# An antibody Fv against a RelE/ParE family toxin

The starting design is an antibody Fv whose heavy chain (HC) and light chain (LC) rest on a largely helical surface of a type II toxin-antitoxin system RelE/ParE family toxin from Algoriphagus. All structures and outcomes here are computed, so any effect on binding is a prediction rather than a measurement.

Target: MARKQIVWSNLASTELASILDFYTVRNNSSRYSLKLLDEIEKVVSALIDNEHLGRLATNKFTRILPFKYYLIFYEVNQHQIEIISIWDNRQNPERKKVH

Starting design: VH: EVQLQQSGAELVKPGASVKLSCTASGFSLLDNDIHWVKQRPEQGLEWIGRIEIEPDQIKYDPKFQGKATITADTSSNTAYLQLSSLTSEDTAVYYCARMELRGYWGQGTTLTVSS VL: DIVLTQSQKFMSTSVGDRVSVTCKASQNVRRRVAWYQQKPGQSPKALIYSIFIRSSGVPDRFTGSGSGTDFTLTISNVQSEDLAEYFCQQDDSDTLTFGGGTKLEIK

Co-folded model of the target and the binder:
């Protein structure tokens, strides 16, 4: 009955902060970064009503949701949906730890 | 190298008006909002308002409507806070700030309203 | 009109401890909850943005959490330089408000 909670891992939080900081520095303004943050929050919040939206990774428990240039890695358990990592898909795919 | 340089301390009489300035360097007011915040020693931080130049939009906390007027001069990259009909309750430190992820606060301007 | 309440105005702790500063909103807020640190004689400094996102240069011993109306700034492994007042802040599209502040004393 209770809706699951979205929880951000420390790694995902750090990665999101780095993404937002990159654009803030590049643009010398937070406007795009705040828009991107709002969009990411909306996409992630949609998982509460559609927790299987991302495809199942090869490890059979991590899910992958594409959004813009990013892959959002998340895991679903009984009480929460945990955002594990945000990967910039423009980076070298050999460094990606989950497929 | 982001900096917000605020004008110097002010000592003014009740009933007067004052105009405080905040000059930005290292970024443009065209691309960044400037906020004004009041701080009294035992009252914490009170948001006065913000100015967004593109689009041209100024928002105030209702408590400061009629008291505060926020303006900006893009040619000098300077924001202003004008306070009218000063009373002892206006005695405070006033900050200008860019907020969000790469926020920066000016050094503050002390305003003292005293007879 | 959203009121942020920091119920503890003063907290006392020791170096190495873990402390939590709380903030309660009068109504459900969006994720745009931030935390600020103001050391004596200094301007405020942003610590946490959007509930949990650390600002650039902020040590990872500062963490934010919460949802709905209840938000927490946690400081682990408290250091002597953490002597400051801590404010929560919310930003909706029309107004921005601050909590009343919590002064952290380090023994």
């Amino acid at each position: 009955m209770a809706r699951k909670q979205i929880v951000w891992s420390n790694l995902a939080s750090t990665e999101l902060a780095s993404i937002l900081d990159f654009y803030t520095v590049r643009n010398n303004s937070s406007r795009y970064s705040l828009k991107l943050l709002d969009e990411i929050e909306k996409v992630v919040s949609a998982l509460i009503d559609n927790e299987h939206l991302g495809r199942l990774a090869t490890n059979k428990f991590t899910r992958i949701l594409p959004f813009k240039y990013y892959l959002i890695f998340y895991e679903v358990n009984q009480h929460q949906i945990e955002i594990i990592s945000i990967w910039d898909n423009r980076q070298n795919p050999e460094r990606k730890k989950v497929h | 190298e982001v900096q917000l340089q605020q004008s110097g301390a002010e000592l003014v009489k009740p009933g007067a008006s004052v105009k405080l300035s905040c000059t930005a360097s290292g970024f443009s007011l065209l691309d960044n909002d400037i906020h004004w915040v009041k701080q009294r020693p035992e009252q914490g931080l009170e948001w006065i308002g913000r100015i967004e130049i593109e689009p041209d939009q100024i928002k105030y906390d209702p408590k400061f409507q009629g008291k505060a007027t926020i303006t900006a001069d893009t040619s000098s990259n300077t924001a202003y806070l004008q306070l009218s009909s000063l009373t002892s309750e206006d005695t405070a430190v006033y900050y200008c700030a860019r907020m969000e992820l790469r926020g920066y606060w000016g050094q503050g301007t002390t305003l003292t309203v005293s007879s | 009109d959203i009121v942020l309440t920091q119920s503890q105005k003063f907290m006392s702790t020791s170096v190495g401890d873990r402390v939590s500063v709380t903030c309660k909103a009068s109504q459900n807020v969006r994720r745009r909850v931030a935390w600020y640190q103001q050391k004596p004689g200094q301007s405020p400094k942003a610590l946490i943005y959007s509930i949990f996102i650390r600002s650039s240069g902020v040590p990872d011993r500062f963490t934010g959490s919460g949802s709905g109306t209840d938000f927490t700034l946690t400081i682990s492994n408290v250091q002597s330089e953490d002597l400051a007042e801590y404010f929560c802040q919310q930003d909706d599209s029309d107004t921005l408000t601050f909590g009343g502040g919590t002064k952290l004393e380090i023994k």

Numbering is sequential along each chain, and residues without an HC or LC label belong to the target.

CDR-H1 hydrogen-bonds to Asn28, Ser29 and Arg31, and HC Asp33 forms a salt bridge with Arg31. CDR-H3 lies against Thr24, Ser33 and Leu34, with HC Arg102 pairing with Asp21. LC Phe52 and LC Ile53 cover Trp8, Ser13, Leu16, Ala17 and Leu37, while LC Arg31 pairs with Glu41.

Each design is built on and compared with the reference, the best design so far.

## LC Phe52Trp and LC Ser56Asp

With LC Phe52Trp and LC Ser56Asp, the design is inferior by the score and is set aside. In CDR-L2, tryptophan meets Trp8, Ser13 and Leu16 just as phenylalanine does, so the larger ring finds no new partner. LC Ser56 only grazes Asp21, and aspartate there brings two negative charges together. HC Leu101 gains a backbone hydrogen bond to Ser30, while LC Ile53 loses Leu16. Repulsion is a plausible cause, but the two changes cannot be separated.

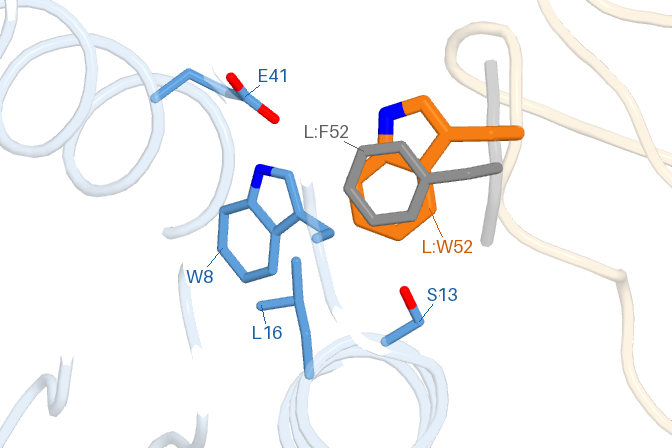
LC Phe52Trp beside Trp8, Ser13, Leu16 and Glu41, with the old side chain gray, the new one orange and target residues blue. In every panel, a dashed line is a polar contact in that particular model; some don't hold up in repeat predictions, and the text doesn't count them.

## LC Arg54Ser

LC Arg54Ser leaves the score about level, and the reference stands. This CDR-L2 arginine only brushes Asn10, Thr14 and Ala17, and serine retains a faint contact with Ala17. Such glancing contacts appear to contribute little.

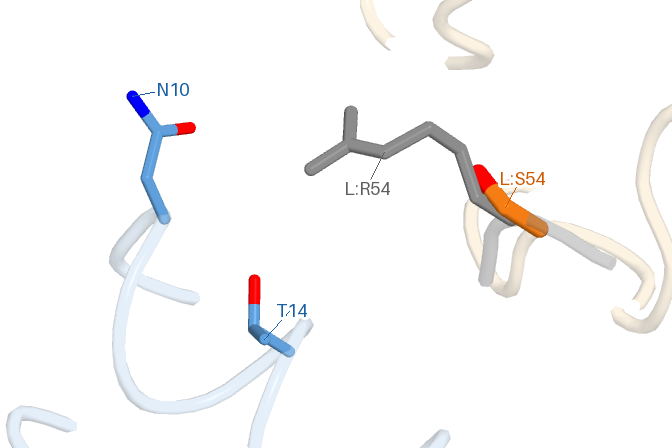
LC Arg54Ser with Asn10 and Thr14.

## HC Arg102Leu

The HC Arg102Leu design is far inferior by the score and is dropped. Leucine preserves the CDR-H3 contact with Thr24 but cannot form arginine's salt bridge with Asp21. Nonpolar contact alone seems a poor substitute beside a carboxylate.

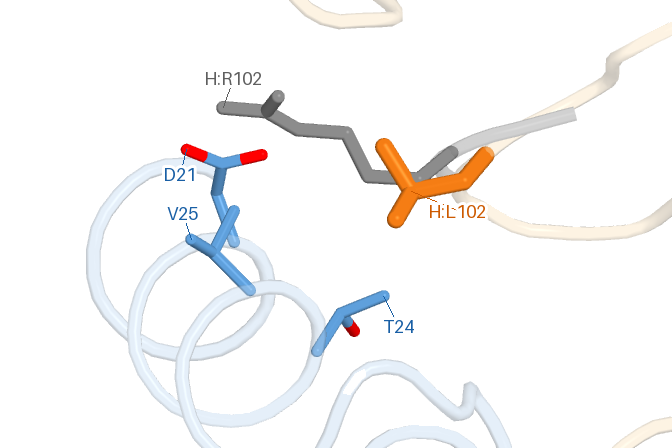
HC Arg102Leu with Asp21, Thr24 and Val25.

## HC Leu101Ile and LC Arg32Lys

Together, HC Leu101Ile and LC Arg32Lys give a design that is superior by the score, and it becomes the reference. In CDR-H3, leucine rests only on Ser33, whereas isoleucine, branched closer to the backbone, reaches Leu20, Ser30, Ser33 and Leu34. The framework residue LC Tyr49 also comes against Leu20. In CDR-L1, lysine gives up arginine's marginal contact with Leu34. Fuller nonpolar packing is the likely explanation, although neither change is tested alone.

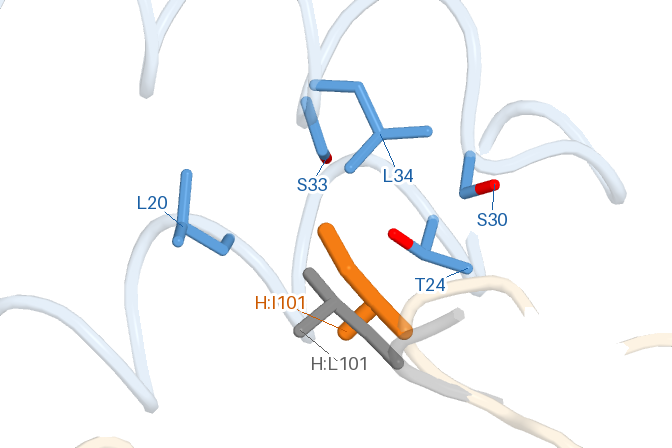
HC Leu101Ile among Leu20, Thr24, Ser30, Ser33 and Leu34.

## HC Arg98Leu

HC Arg98Leu scores about the same as the reference and is not retained. The arginine, at the base of CDR-H3, skims Asn28, while leucine has no stable target contact. HC Glu100 loses its packing against Ser30, and HC Arg102 trades its Asp21 salt bridge for a hydrogen bond to Asn28. The new bond may compensate, which cautions against equating the value of that arginine with one salt bridge.

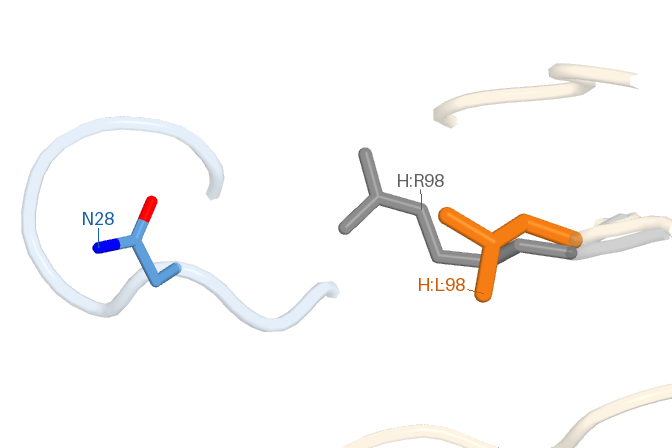
HC Arg98Leu near Asn28.

## LC Phe52Ser

By the score, LC Phe52Ser is greatly inferior, so phenylalanine stays. Its ring covers Trp8, Ser13 and Leu16, and serine holds none of them. This largely nonpolar patch probably needs a bulky hydrophobic partner.

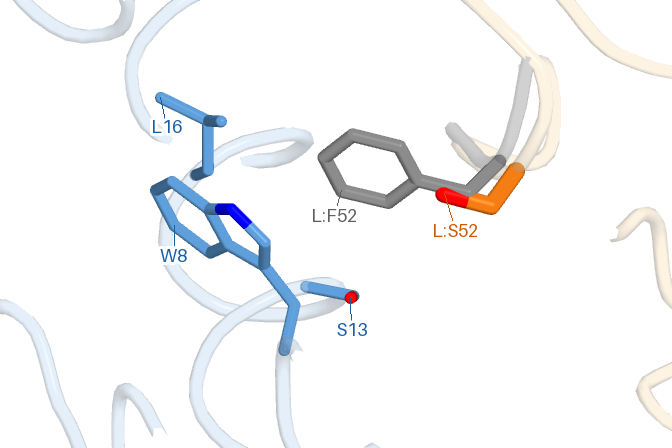
LC Phe52Ser with Trp8, Ser13 and Leu16.

## HC Ile101Val and LC Arg31Ser

Combining HC Ile101Val with LC Arg31Ser yields an inferior score, and neither is kept. Valine, one carbon smaller, retains Leu20, Ser30 and Leu34 and exchanges Ser33 for Thr24. In CDR-L1, serine replaces arginine's salt bridges to Asp38 and Glu41 with a hydrogen bond to Glu41. HC Glu100 also loses its packing on Ser30, and LC Ser50 its hydrogen bond to Glu41. The missing charge is the more obvious suspect, though valine may share the cost.

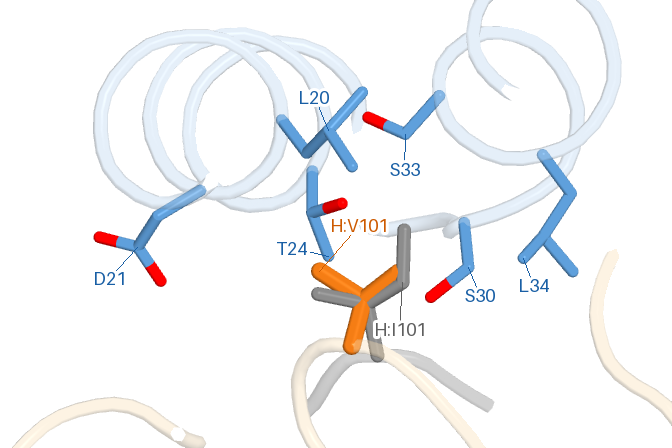
HC Ile101Val among Leu20, Asp21, Thr24, Ser30, Ser33 and Leu34.

## LC Arg31Tyr

LC Arg31Tyr is inferior by the score, leaving the reference in place. Tyrosine lies against Leu37, Asp38 and Glu41 and hydrogen-bonds to Asp38, but forms no salt bridge. Neighboring LC Arg30 takes over both acids, and HC Arg102 gains packing on Asp21. Meanwhile, contacts from HC Asn32 to Ser29, HC Glu100 to Ser30 and LC Ser50 to Glu41 lapse. Taken with the serine design, this suggests that the acidic pair is best served by a positive charge at LC position 31 itself.

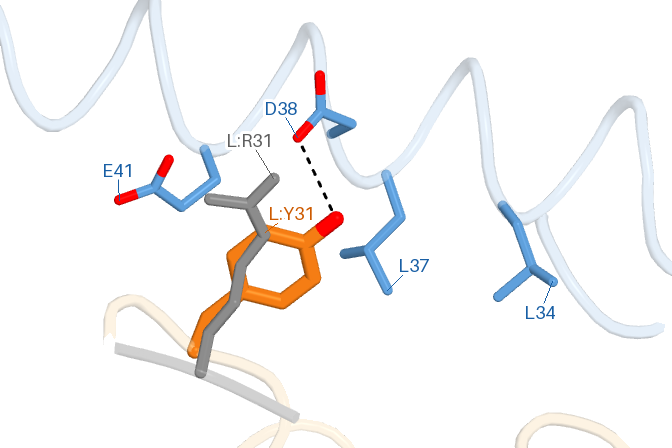
LC Arg31Tyr with Leu34, Leu37, Asp38 and Glu41.

## HC Glu52Asp and HC Arg102His

The score marks the pairing of HC Glu52Asp and HC Arg102His as far inferior, and both are discarded. In CDR-H2, aspartate forms a salt bridge with Arg31, which glutamate hardly reaches, but HC Asp33 loses its own bridge to that residue. Histidine, shorter than arginine and mostly neutral, packs against Asp21 and Thr24, loses Val25, and offers Asp21 a hydrogen bond in place of a salt bridge. HC Asn32 lets go of Asn28 and Ser29, while HC Asp31 gains packing on Ser29 and LC Arg31 on Leu37. The result echoes HC Arg102Leu, though histidine's share is not isolated.

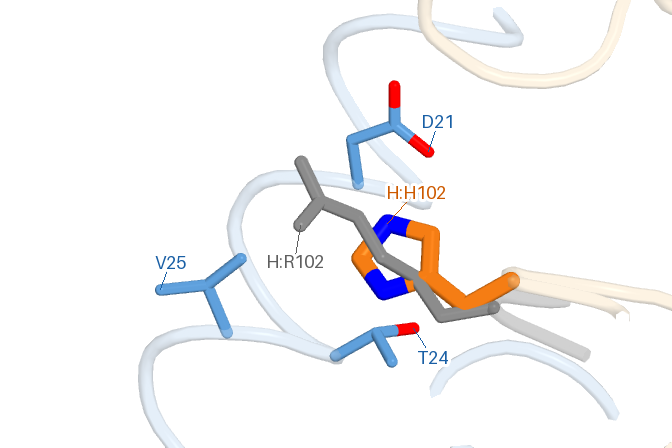
HC Arg102His with Asp21, Thr24 and Val25.

## LC Ile53Leu

The LC Ile53Leu design is superior by the score and takes over as the reference. Leucine keeps this CDR-L2 position against Leu16 and Leu37 and exchanges Ala17 for Ser13. Elsewhere, LC Phe52 loses Leu16, HC Glu100 its packing on Ser30, and LC Ser50 its bond to Glu41. Leucine's shape may suit the helical surface better, but the contacts alone do not explain the gain.

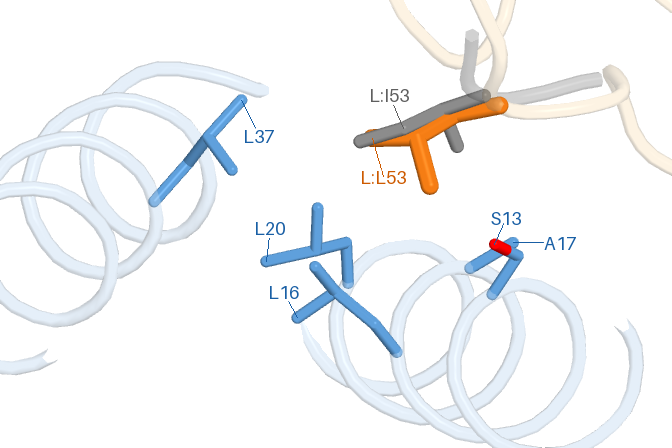
LC Ile53Leu among Ser13, Leu16, Ala17, Leu20 and Leu37.

## HC Asp31Lys

HC Asp31Lys makes no clear difference to the score and is not adopted. Both residues bond to Ser29 and Arg31 through the backbone, which may be why this CDR-H1 position tolerates a charge reversal. Lysine adds packing against Ser29, while HC Glu100 loses a hydrogen bond to Ser30.

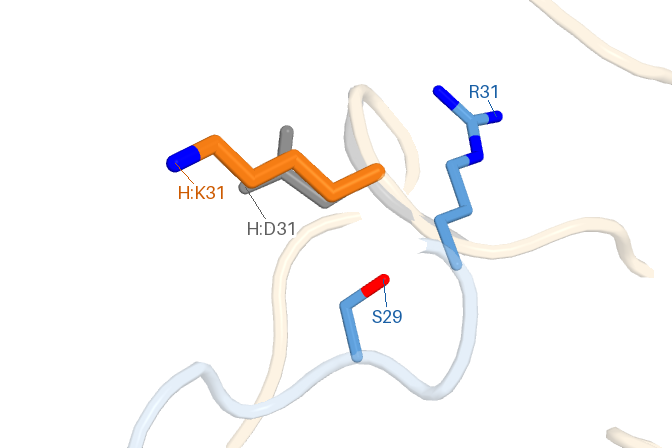
HC Asp31Lys with Ser29 and Arg31.

## HC Ile101Tyr

With HC Ile101Tyr, the design is much inferior by the score, so isoleucine remains. Tyrosine keeps Leu20, Thr24, Ser30 and Leu34, loses Ser33, and both touches and hydrogen-bonds to Asp21. LC Ser50 also regains its bond to Glu41. The added contacts give no hint of the decline, but a large, rigid ring may fit poorly where a compact side chain sits well.

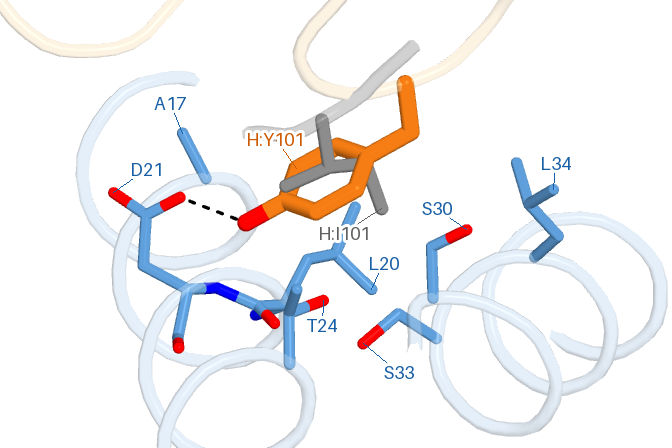
HC Ile101Tyr among Ala17, Leu20, Asp21, Thr24, Ser30, Ser33 and Leu34.

## HC Pro55Lys

The score is essentially unchanged by HC Pro55Lys, and the reference holds. Neither residue at this CDR-H2 position has a lasting target contact. HC Glu54 gains a salt bridge with Arg31, while backbone hydrogen bonds to that arginine from HC Leu30, HC Asp31 and HC Glu54 disappear. These effects may roughly cancel.

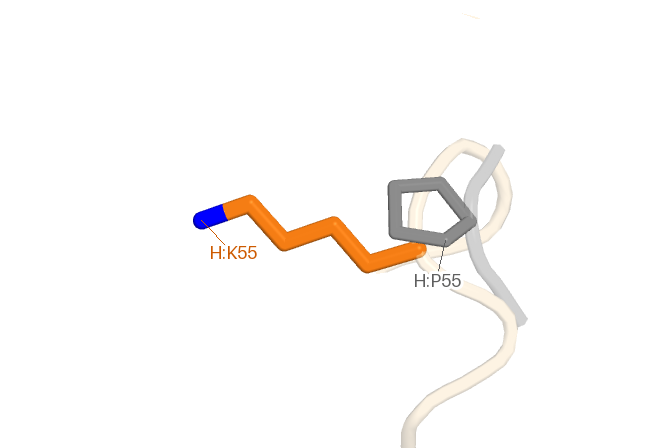
HC Pro55Lys, with no target residue close enough to be drawn.

## HC Ser28Thr

HC Ser28Thr is on a par with the reference by the score and is not carried forward. Neither side chain engages the target from this CDR-H1 position, so the extra methyl group presumably has nothing to act on. HC Glu100 loses its hydrogen bond to Ser30 without evident cost.

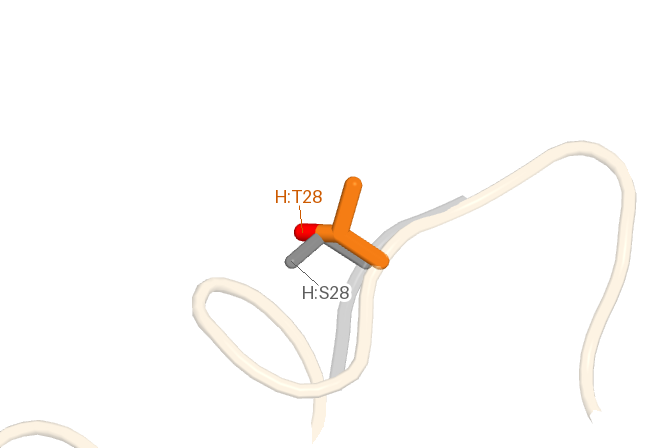
HC Ser28Thr, with no target residue near enough to be shown.

## HC Pro55Lys and HC Glu100Ile

A design bearing HC Pro55Lys and HC Glu100Ile is about equal by the score and does not replace the reference. Lysine again stays clear of the target. In CDR-H3, isoleucine keeps glutamate's contact with Leu34 but not its hydrogen bond to Ser30. HC Glu54 swaps its backbone bond to Arg31 for packing and a salt bridge, while the bridges from HC Asp33 to Arg31 and LC Arg31 to Asp38 are lost. Since HC Pro55Lys alone is neutral, the glutamate's charge appears dispensable.

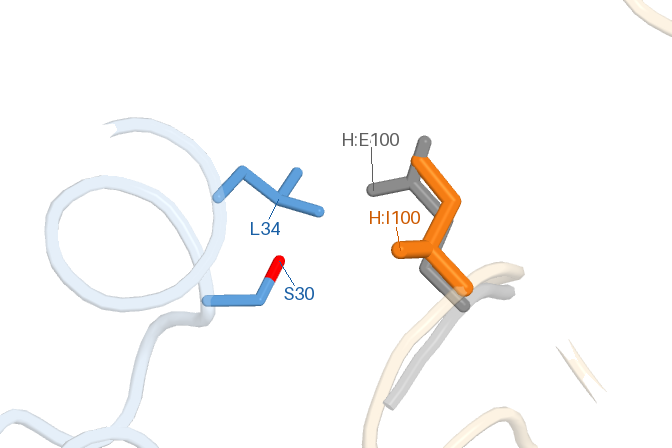
HC Glu100Ile with Ser30 and Leu34.

## The final design

The best design carries HC Leu101Ile, LC Arg32Lys and LC Ile53Leu. It is far superior to the start by the score, and its interface is predicted with confidence.

Final design: VH: EVQLQQSGAELVKPGASVKLSCTASGFSLLDNDIHWVKQRPEQGLEWIGRIEIEPDQIKYDPKFQGKATITADTSSNTAYLQLSSLTSEDTAVYYCARMEIRGYWGQGTTLTVSS VL: DIVLTQSQKFMSTSVGDRVSVTCKASQNVRRKVAWYQQKPGQSPKALIYSIFLRSSGVPDRFTGSGSGTDFTLTISNVQSEDLAEYFCQQDDSDTLTFGGGTKLEIK

In this model, HC Glu52 joins HC Asp33 in pairing with Arg31, and LC Arg54 hydrogen-bonds to Asn10 and Thr14.

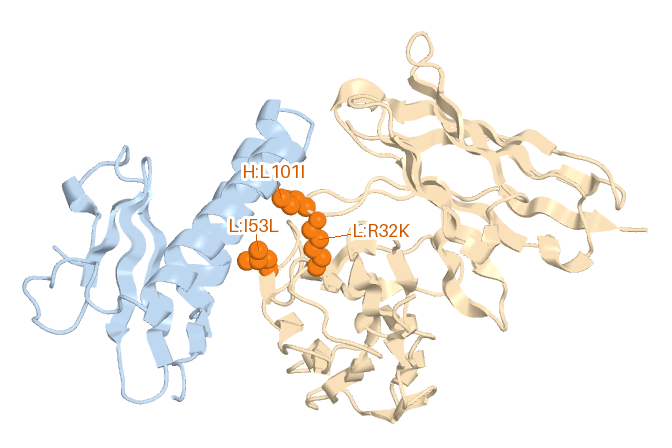
The whole final complex, with the target pale blue, the binder pale orange and side chains that differ from the start as orange spheres.

## What the target wants

The predictions favor well-fitted nonpolar side chains along the helices: phenylalanine at LC 52 over Trp8 and Ser13, leucine at LC 53 against Leu16 and Leu37, and a medium-sized branched residue such as isoleucine at HC 101 between Leu20 and Leu34. They also favor arginines facing the target's acids, at HC 102 for Asp21 and at LC 31 for Asp38 and Glu41.

Around Asn28, Ser29 and Arg31, the modelled interface uses backbone hydrogen bonds and nearby carboxylates, and it tolerates the substitutions tried at HC 28, 31, 55, 98 and 100.

The predictions argue against a small polar residue at LC 52, a bulky ring at HC 101, neutral replacements for either of those arginines and, less certainly, an added acid near Asp21.